Reshaping a minibinder for a phage tail assembly chaperone

Target, the phage tail assembly chaperone protein (E, or 41 or 14) from Moraxella cuniculi DSM 21768, possibly a single domain of it: MSKFTRDTLLKAIAKPAKPKQVTVGDQSFYIRKISVKEQSELAKLNDGKDADVFQGVANLALVGLSDEDGNQLLTTDDLDAVLQMPVEMLFGLADQINHFNGFNKTVETAEKN

Starting design, a 63-residue minibinder: SEKFFKQALEAFKIELKIRFGEEAPEDFMGFLSTLFPKFRDPKILRELKKRLMKEYRKEAAEQ

Predicted starting complex, target first:
Amino acid sequence: MSKFTRDTLLKAIAKPAKPKQVTVGDQSFYIRKISVKEQSELAKLNDGKDADVFQGVANLALVGLSDEDGNQLLTTDDLDAVLQMPVEMLFGLADQINHFNGFNKTVETAEKN
Amino acid sequence: SEKFFKQALEAFKIELKIRFGEEAPEDFMGFLSTLFPKFRDPKILRELKKRLMKEYRKEAAEQ
């Protein structure tokens, strides 16, 4: 049984969660769990008068694509490359990342008809 | 902001090709409100829902 100390807790929560391997079309990817900090940074990138839905989806892919160890694979320098993906592949990938992270559920899902 | 609704609808049409179902409008609203703070405004969400439901019913009727 591991000791419950500040240091052991911080080490445990700092480890990346296991990534998930997914296939979109004929391409295989690893996707990752996105931290609270990363989610907040995504919201900041997508908050503005010039916010673009497709660029926001691409930003999700930049953060959600993973190496086989759960670390972020791409950086903001790769945005243009991600935007060149076929649109159905990009959205399929984003859909997988969204569901893996539970982003398809909000406080507004309880809205009545 | 009409430009933003047009983009959201275009993106939703793509999503329906990937995942079609009666829960798609609600799931897509959740997705957009997570990514884009402006879609957390109840007035904007209500208008978005109307447009997504209209598009969903149009696609469902073409079945």

The site combined hydrophobic target residues (V53, F54, V57, L60, V87, F91) with polar ones (Q39, N46, D47, D95, N98, H99) and a loop running from F103 to E111. The binder's first helix lay along target V53, F54 and F91. Its second helix and the loop after it reached target L60, F103 and the region from A43 to G56, while its third helix touched target E108.

All structures and binding outcomes here were predicted by computer rather than measured. Each variant was built on the parent sequence, meaning the best design up to that point, and compared with it. Mutations always refer to the binder.

1. P37N was predicted to be very harmful, and the parent sequence was kept. Binder P37 sat in the loop after the second helix, resting against target A43 and D47. With asparagine there, the binder could not be placed reliably on the target. Proline restricts the backbone, so it may have held this loop in a shape that fit the site.

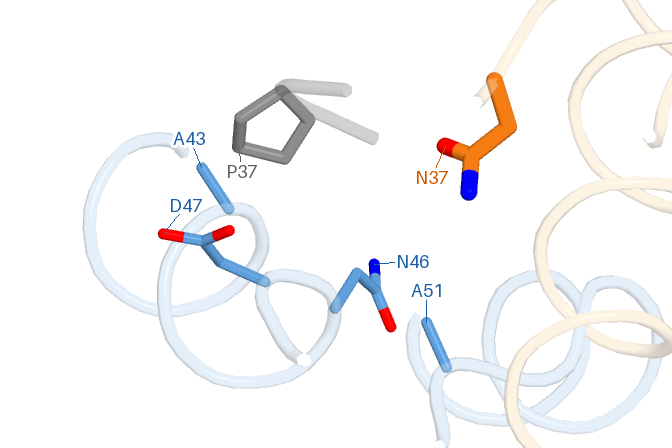
P37N overlaid on the parent's pose near target A43, N46, D47 and A51, with the old side chain in gray, the new one in orange and target residues in blue. Only one of the repeated predictions is pictured each time, with dashes for its possible hydrogen bonds; the discussion ignores those that don't recur across predictions.

2. With D27S, the modelled interface improved, and the variant became the parent sequence. The aspartate, in the second helix, had leaned on target N104, whereas serine only grazed N98, H99 and N104. Elsewhere, binder G30 gained a backbone hydrogen bond to target T106 and binder R19 settled against target D95, although binder E26 came near the like-charged target E111. A smaller, uncharged residue may have let its neighbours seat better on an acidic part of the target.

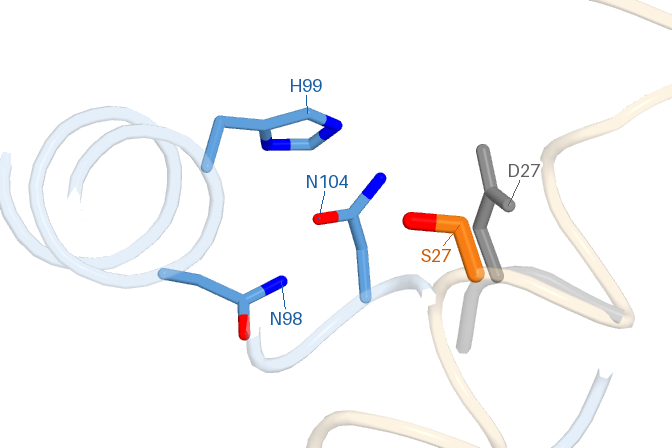
D27S with target N98, H99 and N104.

3. R19E/T34I/R40E underperformed in silico and was dropped. Binder R19, in the loop after the first helix, had formed a salt bridge with target D95. Glutamate hydrogen-bonded to target H99 but put a negative charge beside D95. Isoleucine at binder position 34 kept the contact with target F103, and position 40 lost its faint touch on target A43. Turning attraction into repulsion at D95 was a plausible cost, though no mutation was tested alone.

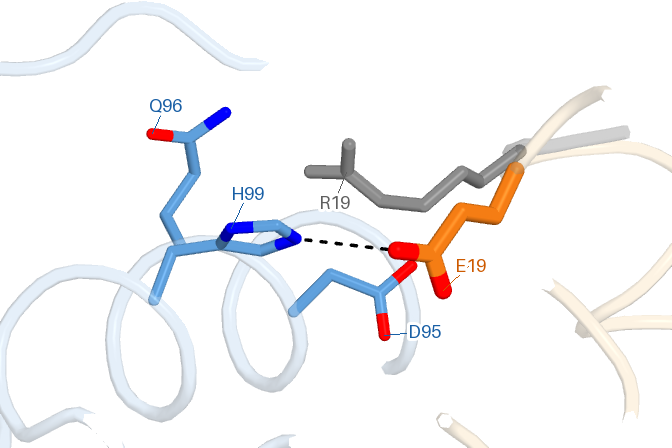
R19E with target D95, Q96 and H99.

4. F4Y/E10D/E26I left predicted affinity about the same, so the parent sequence stayed. Binder F4 had touched target A51, D52 and V53, while tyrosine merely brushed K49 and A51. Binder D10 still met target F54. Isoleucine at position 26 kept contact with target E108, giving up a hydrogen bond to its backbone but also ending the repulsion with E111. These positions may be tolerant, or gains and losses may have cancelled.

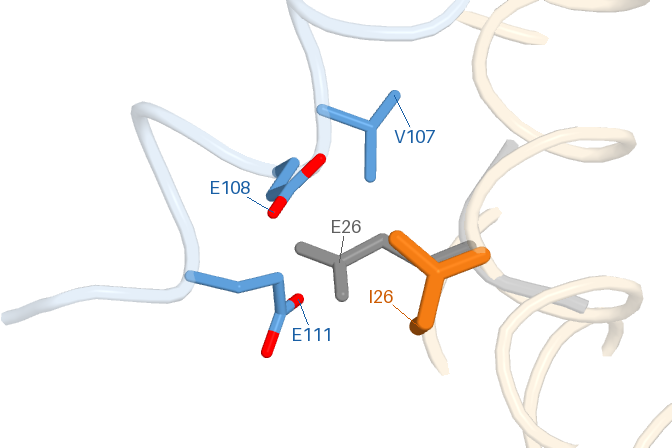
E26I with target V107, E108 and E111.

5. I18F came out behind in the prediction and was not kept. Near the end of the first helix, isoleucine had covered target F91, G92 and D95. The ring kept F91 and G92 but traded D95 for E88. Binder K17 gained a salt bridge with target E88, yet binder I14 lost target V87 and the G30 hydrogen bond disappeared. The extra bulk may have nudged the helix out of its seat.

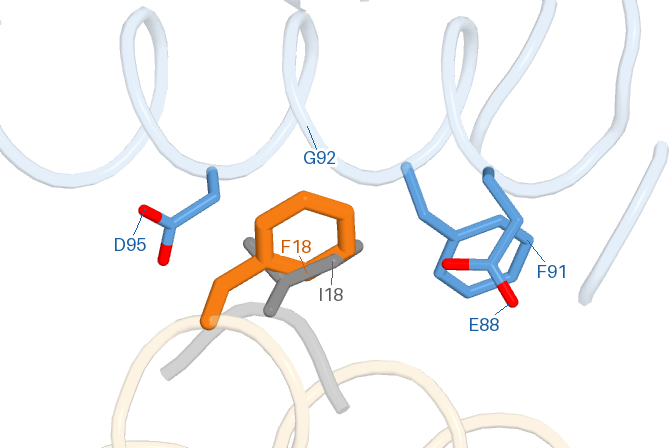
I18F with target E88, F91, G92 and D95.

6. For A11M/F31L/K38R, predicted affinity decreased, and the parent sequence stood. Binder F31, in the second helix, had reached target V57, L60 and N98; leucine reached only N98. Methionine at position 11 spread from target F91 onto V53 and F54, while its neighbour I14 lost F54. Binder R38 added a hydrogen bond to the backbone of target G48. The lost hydrophobic contacts may have outweighed these additions, but the blame could not be assigned to one mutation.

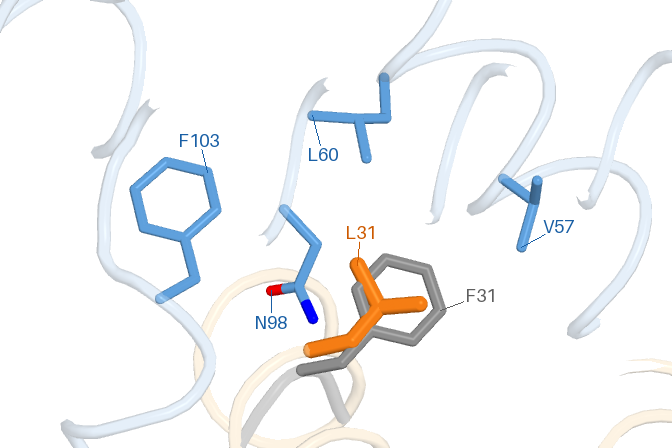
F31L with target V57, L60, N98 and F103.

7. I14V was predicted to be harmful and was set aside. Isoleucine in the first helix had spanned target F54, V87 and F91. Valine, one carbon smaller, kept V87 and F91 and touched E88, but no longer reached F54. Several more distant contacts also lapsed. The position appeared to need enough length to bridge the two target rings.

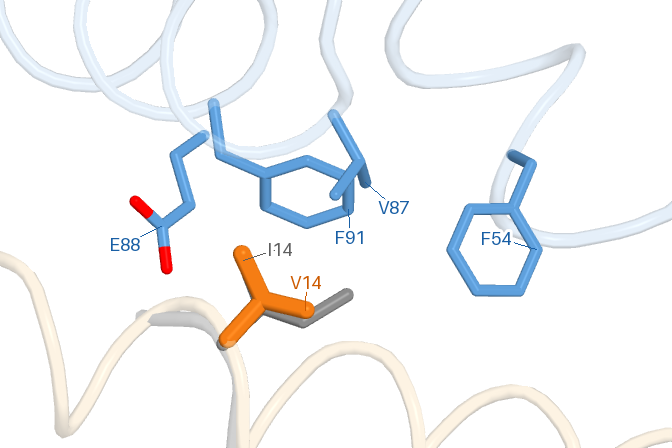
I14V with target F54, V87, E88 and F91.

8. L35Q outperformed the parent sequence by a wide margin in silico and replaced it. Leucine, at the end of the second helix, had rested on target L60. Glutamine gave that up and hydrogen-bonded to target Q39, keeping the backbone hydrogen bond to target N46. Binder S27 also gained a hydrogen bond to target H99, and binder F31 paired backbone to backbone with target F103, although G30 lost its bond to target T106. An amide probably suited this spot because it offered Q39 a polar partner, which leucine could not.

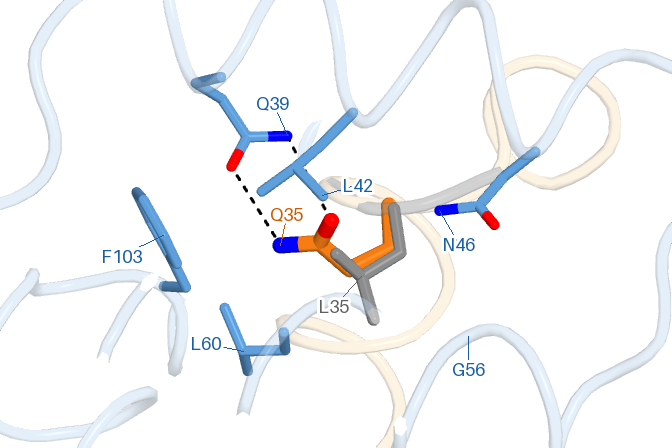
L35Q with target Q39, L42, N46, G56, L60 and F103.

9. With F4K/E15H/P37V, the modelled interface deteriorated sharply, and the variant was discarded. In the parent, binder F4 had only skimmed target A51, E15 had lain against the like-charged target D95, and P37 had met target A43 and D47. The variant gave no dependable binding arrangement to inspect. Losing the proline was the natural suspect after P37N, though the other mutations may have contributed.

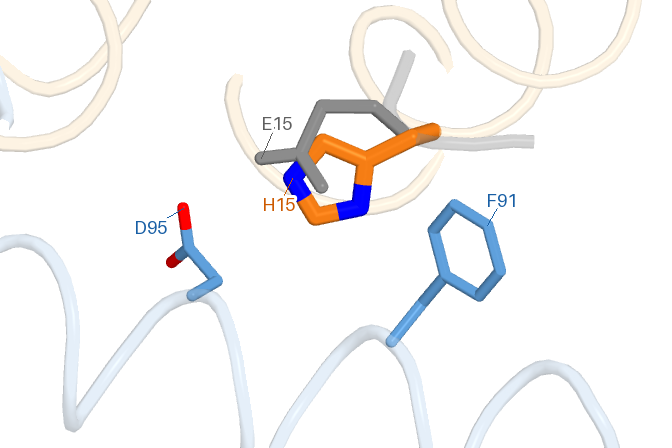
E15H overlaid on the parent's pose, with target F91 and D95.

10. I14A came out far behind in the prediction, leaving the parent sequence in place. Alanine touched only target F91, losing both F54 and V87. Binder V18 aside, the simplest reading was an underfilled hydrophobic patch.

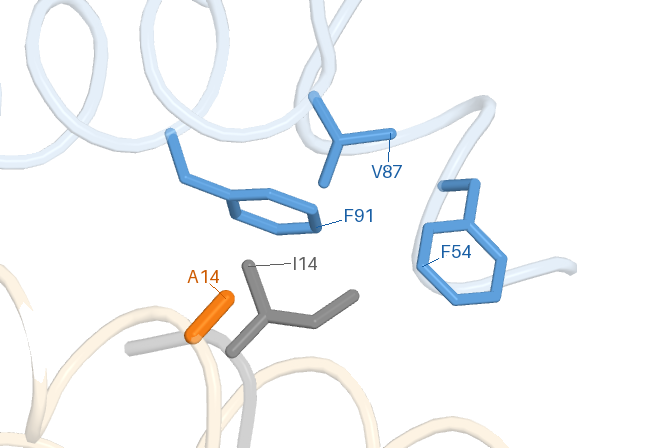
I14A with target F54, V87 and F91.

11. For Q7N/I18V/T34N, predicted affinity increased, and all three mutations entered the parent sequence. Binder N7 kept the glutamine's contacts with target D52 and V53 and added a hydrogen bond to D52. Binder V18 held on to target E88, F91 and G92 while letting go of D95. Binder N34 retained the threonine's contacts with target Q39 and F103 and added hydrogen bonds to the backbone of F103 and K105. Short amides are well suited to such bonds, but the credit belonged to the set as a whole.

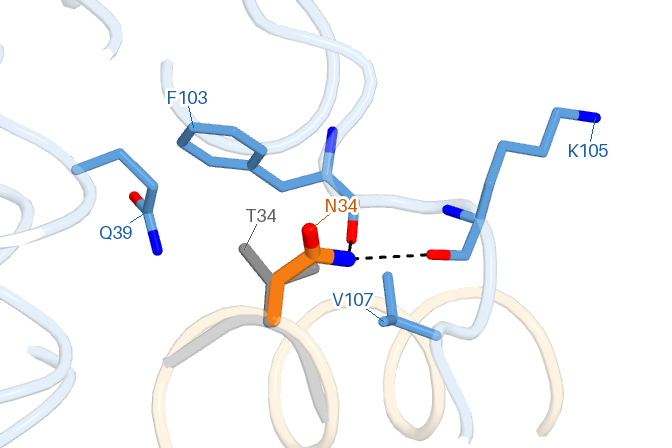
T34N with target Q39, F103, K105 and V107.

12. P37M badly underperformed in silico and was rejected. The proline's fit against target A43 and D47 gave way to a model with no trustworthy placement of the binder. A flexible hydrophobic side chain had now fared as poorly as a polar one, suggesting that the proline's ring and backbone constraint mattered more than its hydrophobicity.

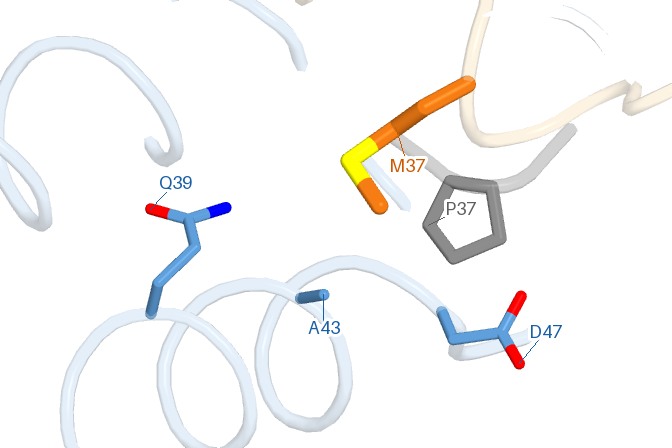
P37M overlaid on the parent's pose, with target Q39, A43 and D47.

13. With Q35Y, the modelled interface deteriorated, so glutamine stayed. Tyrosine made broad contact with target I34, Q39, L42, L60 and F103 and kept the backbone bond to N46, but lost the hydrogen bond to Q39. Binder S33 and R40 also lost contacts with target V107, and R40 its backbone pairing with T109. As with leucine, hydrophobic contact seemed a poor substitute for the amide's hydrogen bond, and the ring may also have displaced the target loop.

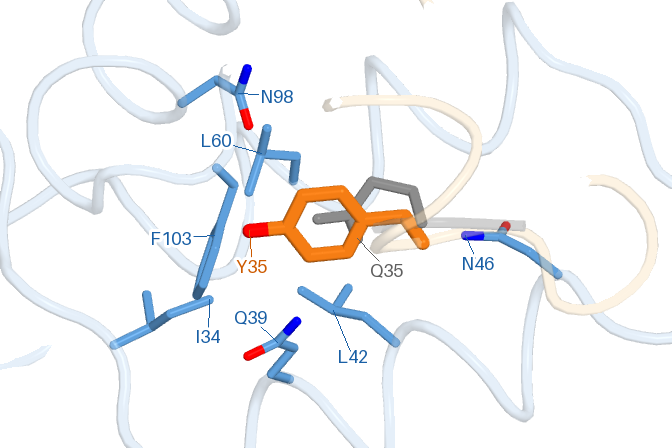
Q35Y with target I34, Q39, L42, N46, L60, N98 and F103.

14. R19F/E26Q/F36S caused a large drop in predicted affinity and was not carried forward. Phenylalanine at position 19 lost the salt bridge to target D95 and the hydrogen bond to H99. Binder F36 had nestled among target N46, A51, D52, V53 and G56, whereas serine hardly reached N46 and D47. Binder Q26 touched target E108. The binder shifted on the target, and F31 lost its backbone pairing with target F103. Removing two likely anchors together could explain the drop, though their shares were unknown.

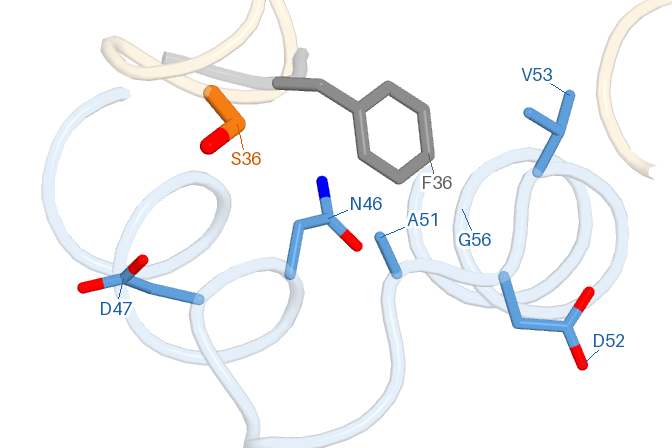
F36S with target N46, D47, A51, D52, V53 and G56.

15. L16I/N34T/F36Y was predicted to be harmless but no real help, and the parent sequence was retained. Binder position 16 had no lasting target contact either way. Returning to threonine at 34 removed the hydrogen bonds to the backbone of target F103 and K105. Binder Y36 stayed against target N46 and A51 and hydrogen-bonded to the backbone of D52 and G56. Either these changes offset each other, or the bonds from N34 mattered little.

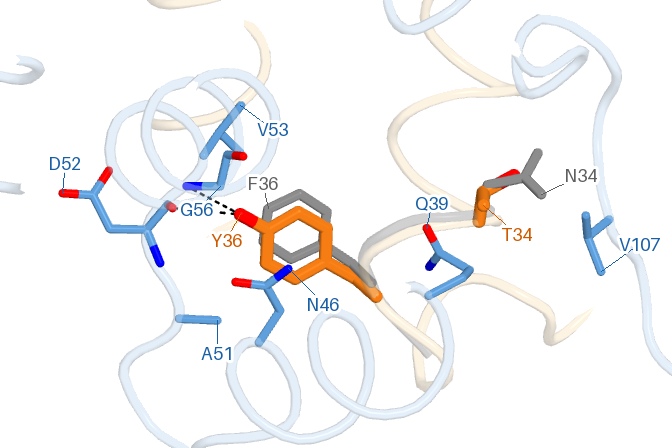
F36Y and N34T with target Q39, N46, A51, D52, V53, G56 and V107.

16. R40F came out well behind in the prediction, a large loss that left the parent sequence unchanged. By this stage binder R40, in the loop before the third helix, lay against target V107 and E108 and hydrogen-bonded through its backbone to T109. Phenylalanine yielded no credible model of the complex. A stiff, uncharged ring may suit this acidic target loop poorly, but backbone bonds need no particular side chain, so the contacts did not fully explain the result.

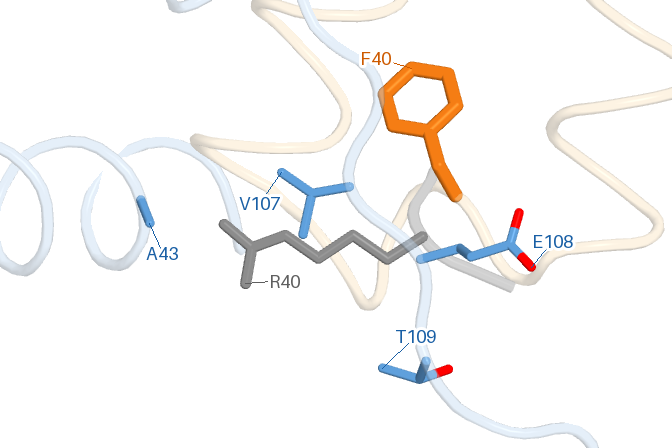
R40F overlaid on the parent's pose, with target A43, V107, E108 and T109.

17. I14L performed about as well as the parent sequence in silico and was not adopted. Leucine reached the same target residues as isoleucine, F54, V87 and F91, although the distant salt bridge between binder R46 and target E111 lapsed. Together with the valine and alanine variants, this suggested that size mattered more here than the exact branching.

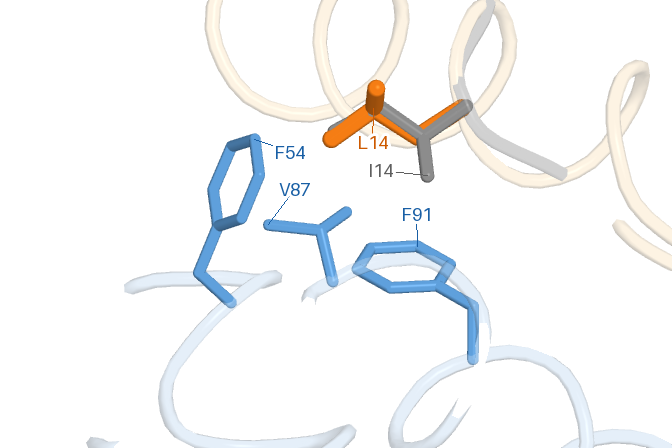
I14L with target F54, V87 and F91.

The best design came from variant 11 and carried Q7N/I18V/D27S/T34N/L35Q. It came out far ahead of the starting design in the prediction, with a confidently modelled interface.

Final sequence: SEKFFKNALEAFKIELKVRFGEEAPESFMGFLSNQFPKFRDPKILRELKKRLMKEYRKEAAEQ

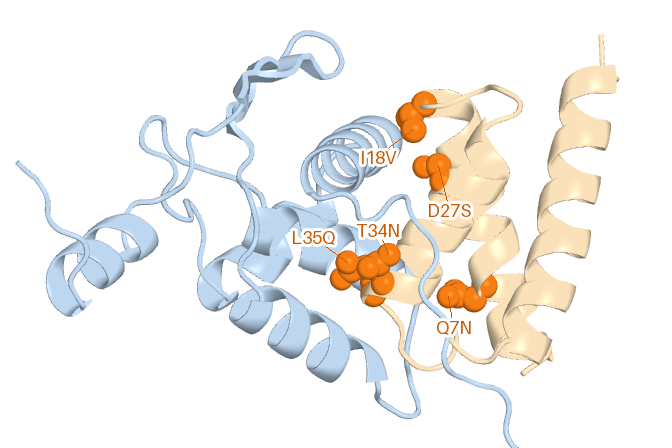
The final complex, with the target in pale blue, the binder in pale orange and the side chains that differ from the start as orange spheres.

For this target, the predictions favored a hydrophobic core surrounded by well-placed hydrogen bonds. The clearest preferences, each tested by single mutations, were isoleucine or leucine at binder position 14 to span target F54, V87 and F91, proline at 37 against target A43 and D47, and glutamine at 35 to pair with target Q39. Serine was favored over aspartate at 27, near target H99, and arginine over phenylalanine at 40, beside target V107 to T109. Position 18 did better with a compact aliphatic residue than with a ring.

With less certainty, because the mutations came in groups, the predictions favored arginine at binder position 19 for target D95, phenylalanine at 31 over target V57 and L60, an aromatic ring at 36 near target N46 and G56, and asparagine at 7 beside target D52. Position 34 appeared to accept asparagine or threonine. The changes to avoid, by these predictions, were replacing P37, shrinking I14, putting a ring at 18, 35 or 40, and probably stripping out R19 or the rings at 31 and 36.